A phenylalanine sits on the helical face of this target, an Hpt domain-containing protein from Rhodobacterales, offering an aromatic ring to anything that docks there. Around it lies a strip of oily side chains bordered by charged, mostly acidic ones. The binder is a helical miniprotein of 87 residues. Every structure and binding effect described here is computed, and would take experiments to confirm.

Target sequence: MIDWNRIRELRDEIGAEDFAEVAEMFVSEVDSSIDALRGGPDMGTLAEDLHFLKGSALNLGFAELSNQCQQGETAARGGHPETVDVQSIVAVYDASRQEFLNSALVKGAA

Starting binder: SLSPADRALIILYNQPDKDDPNVEETVEEAVEIAQEILEELEKNGKKSERAMKALLFVILFILYLSESKEVKEIATKVLKEFLRVRN

That phenylalanine is target F52, and the binder meets it with L12 and Y13 from helix 1 and F57 from helix 3. Helix 3 also covers target M25 and F26, while helix 4 runs past target I14, V22 and several acidic residues. Each mutant is built on the best design so far, which we call the template, and compared with it.

Relative to the template, Y13F with F57H makes a binder of about the same predicted strength. F13 still rests against target E48 and F52, and H57 keeps the phenylalanine's contacts with target F26, E29 and F52. Both mutations preserve a flat ring, which may be enough here. Neither is kept.

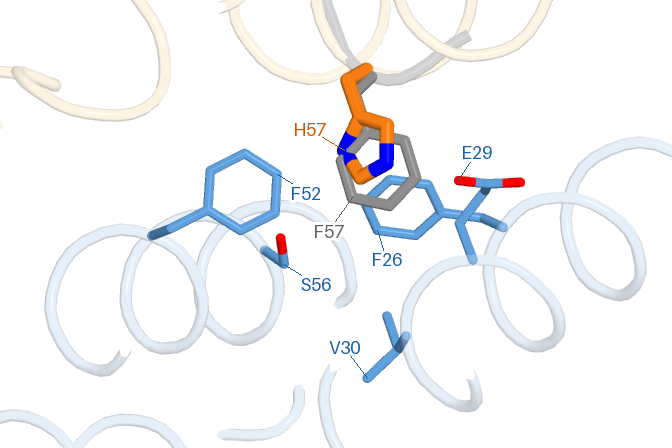
Binder mutation F57H near target F26, E29 and F52, with the old side chain in gray, the new one in orange and target residues in blue. Dashes in these pictures mark polar contacts in a single prediction; the text counts only contacts that most of the models share.

F57L alone is expected to bind the target no differently. The smaller leucine holds on to target F26 but no longer reaches E29 or F52. Position 57 apparently doesn't need to be aromatic, though the template keeps its phenylalanine.

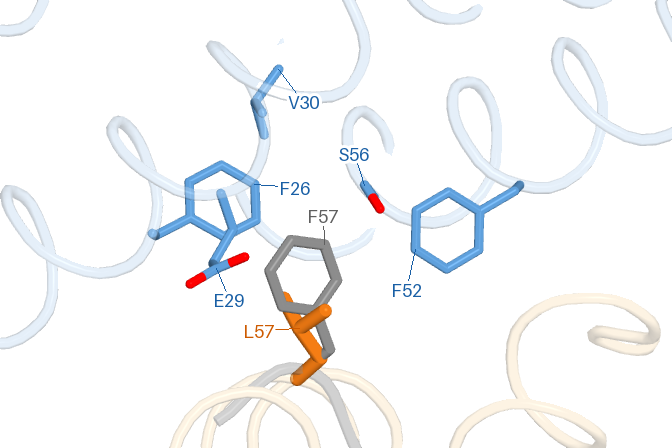
F57L beside target F26, E29, V30, F52 and S56.

According to the structural model, L56W decreases binding. This helix 3 leucine lies against target M25 and F26, and tryptophan extends that reach to E29. But other contacts give way: binder F57 leaves target F26, binder L60 leaves target L10, and binder Q15 loses its backbone hydrogen bond to target H51. The large ring probably props the surfaces apart, and L56 stays.

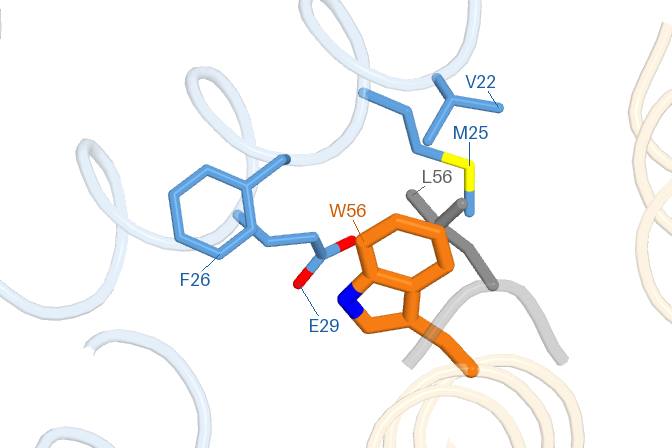
L56W with target V22, M25, F26 and E29.

Together, F57M, K80F, L83F and R86H give a predicted equivalent of the template. Methionine keeps target F26 and E29 and trades F52 for S56. On helix 4, F83 covers the same patch as the leucine, while F80 and H86 lose steady contact, giving up salt bridges to target E17, D18 and E21. Those exposed charge pairs may be worth little, or the other changes may compensate. The template is unchanged.

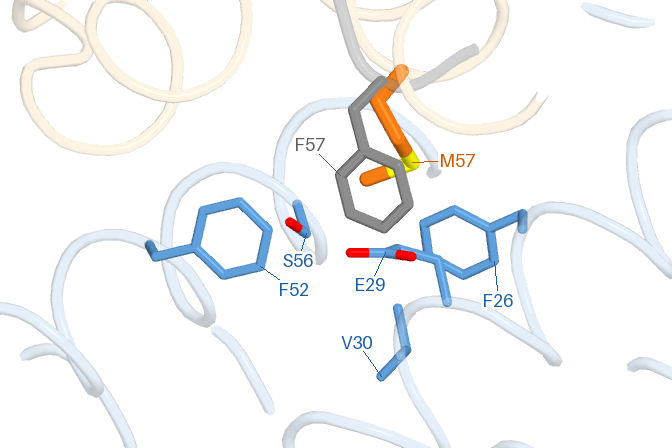
F57M among target F26, E29, F52 and S56.

A mutant carrying L38I and F57L should bind about as well as the template, going by the model. Position 38, on helix 2, has no lasting contact with the target either way. This time L57 reaches target F26, E29 and F52, so the finer details of its packing seem variable. Neither mutation is adopted.

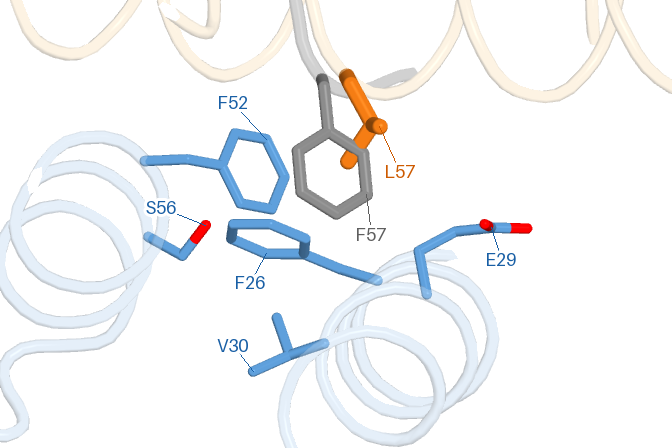
F57L, from the mutant with L38I, near target F26, E29 and F52.

In the model, L60W with Y64F weakens binding. On helix 3, W60 keeps the leucine's partners, target L10 and F26, and spreads onto target F19, V22, N59 and L60. F64 stays against target R6, L58 and N59 without the tyrosine's hydroxyl, and binder K80 loses its salt bridge to target E17. Crowding by tryptophan is plausible, but the missing hydroxyl could also matter. Both are dropped.

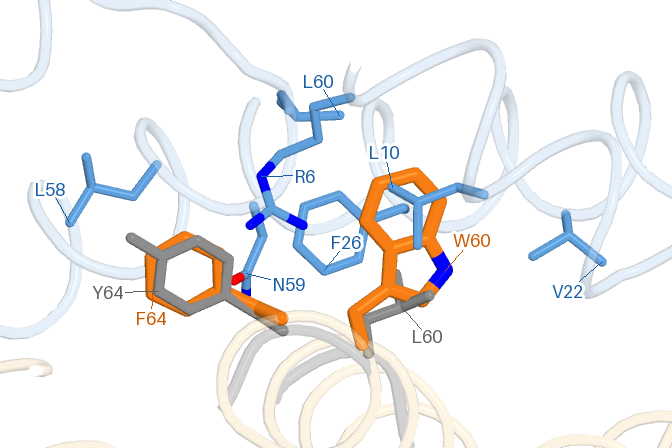
L60W and Y64F with target R6, L10, F26, L58 and N59.

Compared with the template, G45P with T76I makes a better predicted binder. T76 on helix 4 only grazes target E13, whereas isoleucine settles against both E13 and I14, and binder K72 stops packing against E13 while keeping their salt bridge. An oily side chain is a natural neighbor for I14. P45 sits in a loop out of contact with the target and might stiffen it, so the credit can't be divided. This mutant becomes the template.

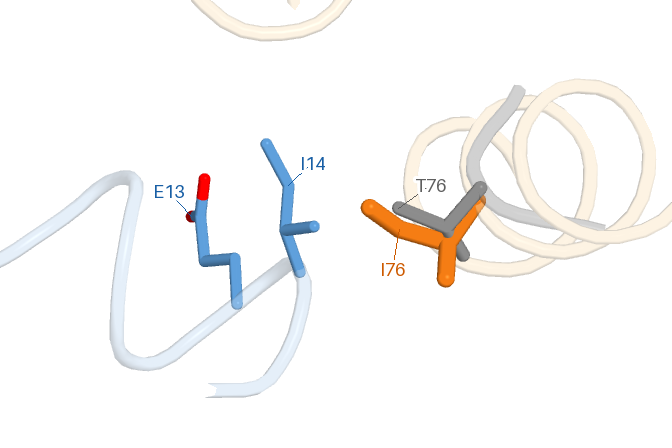
T76I next to target E13 and I14.

E67D is predicted to bind the target much as before. It shortens an acidic loop residue that makes no steady contact in either form, and it is not carried forward.

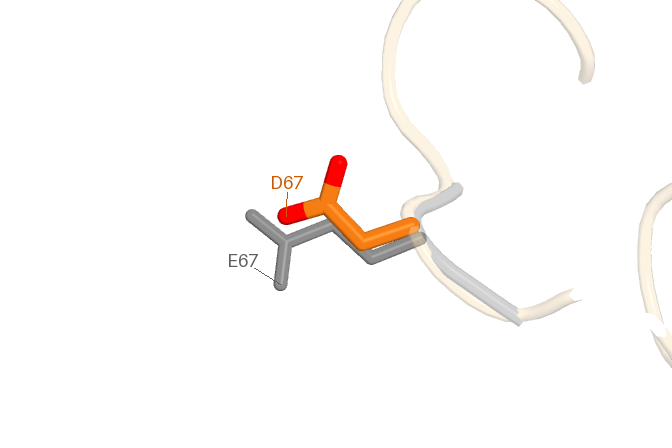
E67D, with no target residue close enough to be drawn.

The computed effect of Y13E, K53R, K72E and L83K is a large drop in binding. The model finds no reliable docking arrangement, so only the old contacts can guide us. Y13E puts an acid where a ring lay against target E48 and F52, and K72E turns a salt bridge with target E13 into a likely repulsion. L83K adds charge to a packing position, while K53R, near target E29, is milder. Any of them could contribute, and all are discarded.

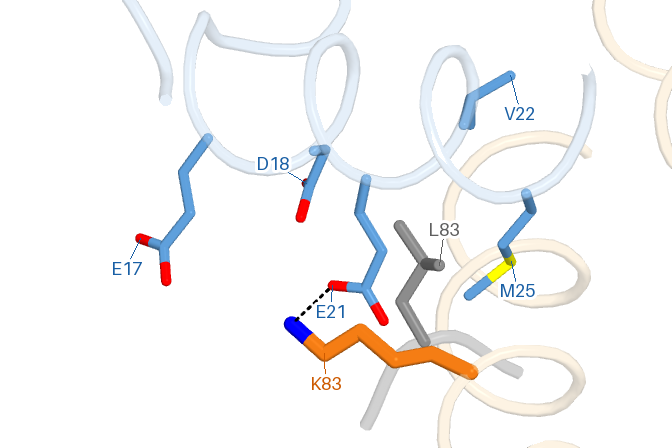
L83K with target E17, D18, E21, V22 and M25.

Relative to the template, Y64R makes a stronger binder by prediction. The tyrosine lay against target R6, L58 and N59. Arginine leaves R6, keeps L58 and hydrogen-bonds to N59, a job that suits its long stem and polar tip. Binder L60 also reaches target N59, while binder Q15 loses its hydrogen bond there and its contact with target G55. The exchange appears to be worthwhile, and R64 joins the template.

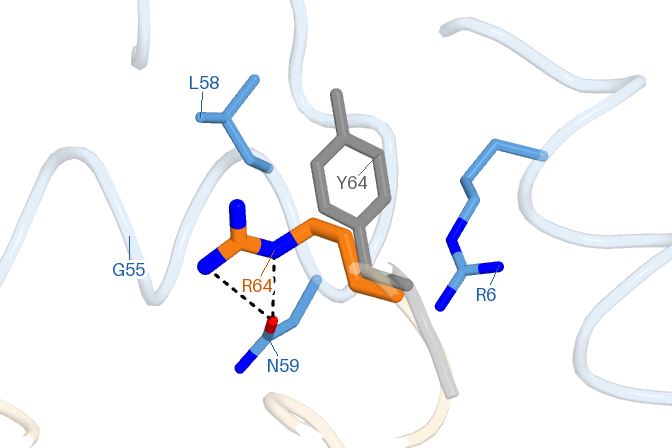
Y64R beside target R6, G55, L58 and N59.

With Q35E, the design is expected to bind neither better nor worse. The added charge is on helix 2, where neither residue engages the target. Q35 remains.

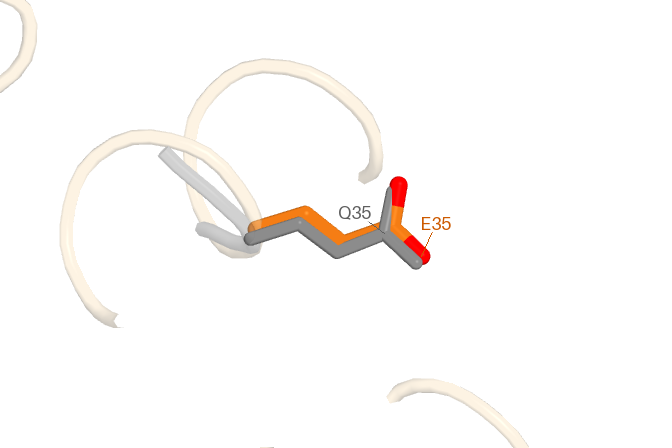
Q35E, which has no target residue near enough to show.

According to the model, R86K leaves binding essentially unaffected. At the end of helix 4, lysine reproduces arginine's salt bridge to target E21 and its contact with M25, as a similarly long, positive side chain might. The template keeps R86.

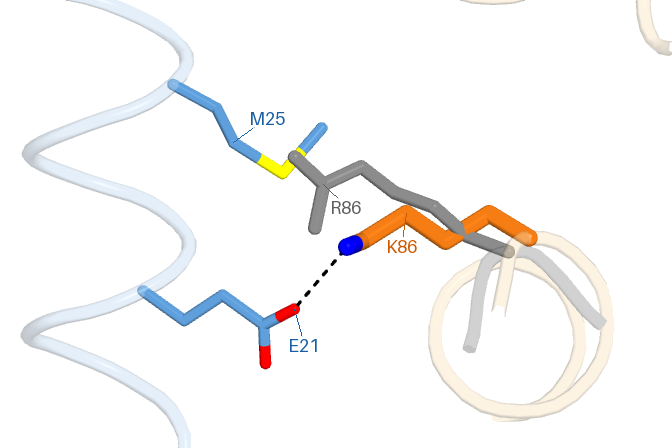
R86K near target E21 and M25.

Combining Y13R, F57N, R64F and L83K makes a far poorer predicted binder. The binder shifts on the target. R13 abandons target E48 and F52 for H51 and ends up close to the like charge of target R77. N57 hydrogen-bonds to the F52 backbone and S56 but leaves target F26, E29 and V30. F64 loses the hydrogen bond to target N59, and K83 swaps its packing for salt bridges to target E21 and E24. The new polar contacts seem a poor substitute for the lost packing, and the mutant is set aside.

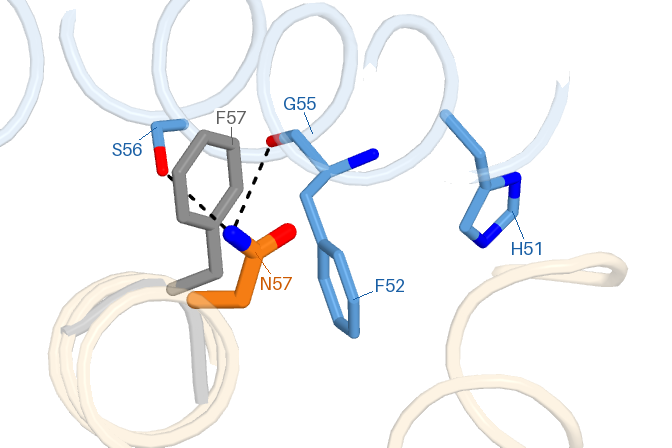
F57N with target H51, F52, G55 and S56, the old binder laid onto the new pose.

The pair T26I and R64Y is modelled to bind the target less well. Position 26, on helix 2, stays out of contact. Tyrosine regains target R6 but gives up arginine's hydrogen bond to N59, consistent with the earlier preference for arginine. Binder Y13 moves onto target H51, and the bonds from binder Q15 to H51 and from binder D17 to target K54 disappear. The template stands.

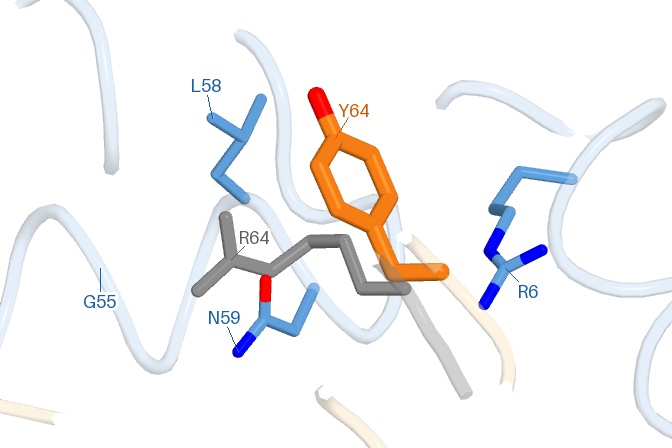
R64Y among target R6, G55, L58 and N59.

In the structural model, T26I, R64Y, L65A and R86I together increase binding. Y64 again lies against target R6, L58 and N59, and binder Q15 recovers target G55 and its hydrogen bond to N59. I86 drops the salt bridge to target E21 but keeps M25, a good match for a hydrophobic side chain. A65, on helix 3, makes no steady contact. Since T26I and R64Y fared worse by themselves, the gain points to L65A, R86I or both, at least in this combination. All four enter the template.

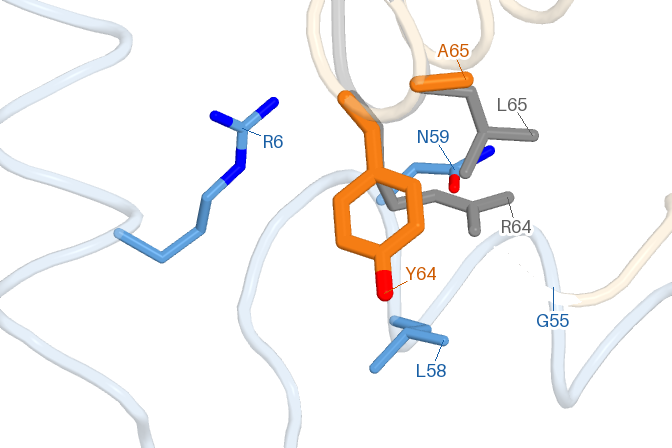
R64Y and L65A with target R6, G55, L58 and N59.

Against this template, F61W with Y64D yields a much weaker predicted binder. On helix 3, W61 leans on target N59, which the phenylalanine only brushed. D64 forms a salt bridge to target R6 but no longer reaches L58 or N59, and binder Q15 loses its hydrogen bonds to target H51 and N59. Aspartate may be too short for this patch, or tryptophan too bulky. Neither is retained.

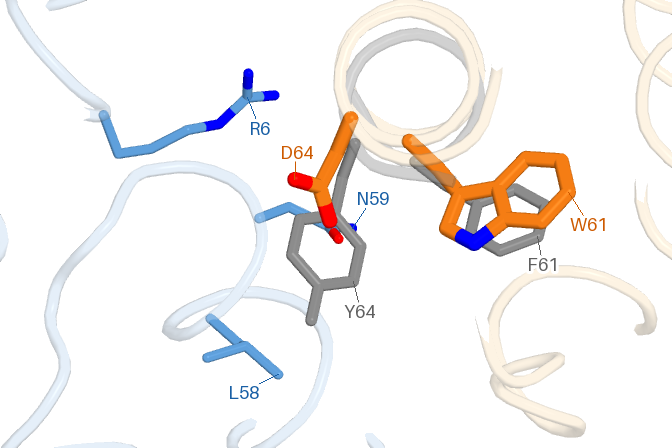
Y64D and F61W near target R6, L58 and N59.

L12E with Y64L is expected to bind far worse. E12 still touches target F52, but a carboxylate is a poor partner for an aromatic face. L64 keeps only target R6, and binder Q15 again loses its bond to target N59. Either mutation could be responsible, so L12 and Y64 both stay.

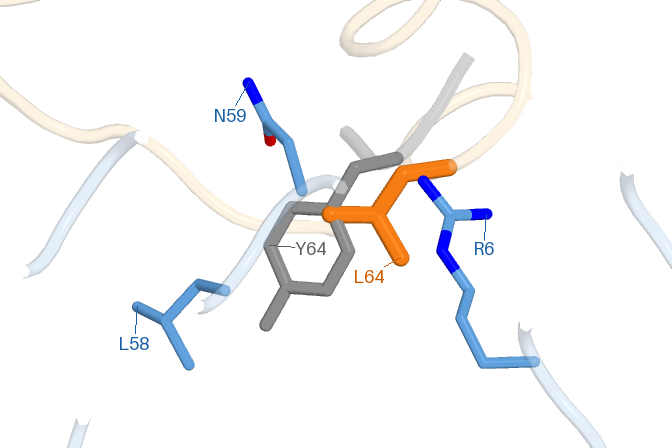
Y64L beside target R6, L58 and N59.

By the model's estimate, Y13F with Q15I sharply decreases binding. F13 keeps target E48 but trades F52 for a backbone hydrogen bond to H51. In the loop, Q15 had bonded to target H51 and N59 and rested on G55, whereas I15 hardly reaches G55 and makes neither bond. Y13F was tolerated earlier, so Q15I is the likelier cause, although that was in a different background. The template is kept.

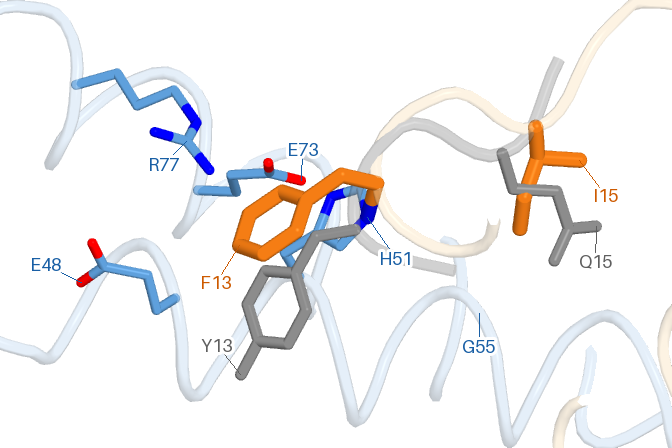
Y13F and Q15I with target E48, H51, G55 and R77, the old binder laid onto the new pose.

The best design overall carries T26I, G45P, L65A, T76I and R86I, with position 64 back at tyrosine. It is predicted to bind far better than the starting design, and its interface is modelled with confidence.

Final binder: SLSPADRALIILYNQPDKDDPNVEEIVEEAVEIAQEILEELEKNPKKSERAMKALLFVILFILYASESKEVKEIAIKVLKEFLRVIN

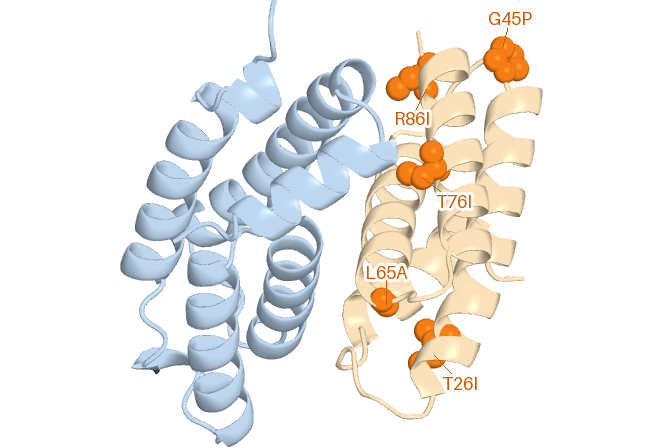
The final complex, with the target in pale blue, the binder in pale orange and side chains that differ from the start as orange spheres.

For this target, the predictions favor continuous hydrophobic cover with moderately sized side chains. Binder L12, Y13 and F57 surround target F52, and position 57 also tolerates histidine, leucine or methionine in the combinations tried. Leucines at 56, 60 and 63 follow the strip formed by target M25, F26 and L10. On helix 4, I76 and L79 cover target I14, while F82 and I86 meet target M25.

At the margins, the predictions favor glutamine at binder position 15, bonding to target H51 and N59, and tyrosine or arginine at 64, long enough to reach target L58 and N59. Binder K72 and K80 pair with target E13 and D18, though a salt bridge at 86 appears dispensable. Tryptophan at 56 is best avoided. So, with less certainty because they came alongside other mutations, are tryptophan at 60 or 61, charges at 12, 13 or 83, an acid at 72, isoleucine at 15, asparagine at 57, and aspartate, leucine or phenylalanine at 64.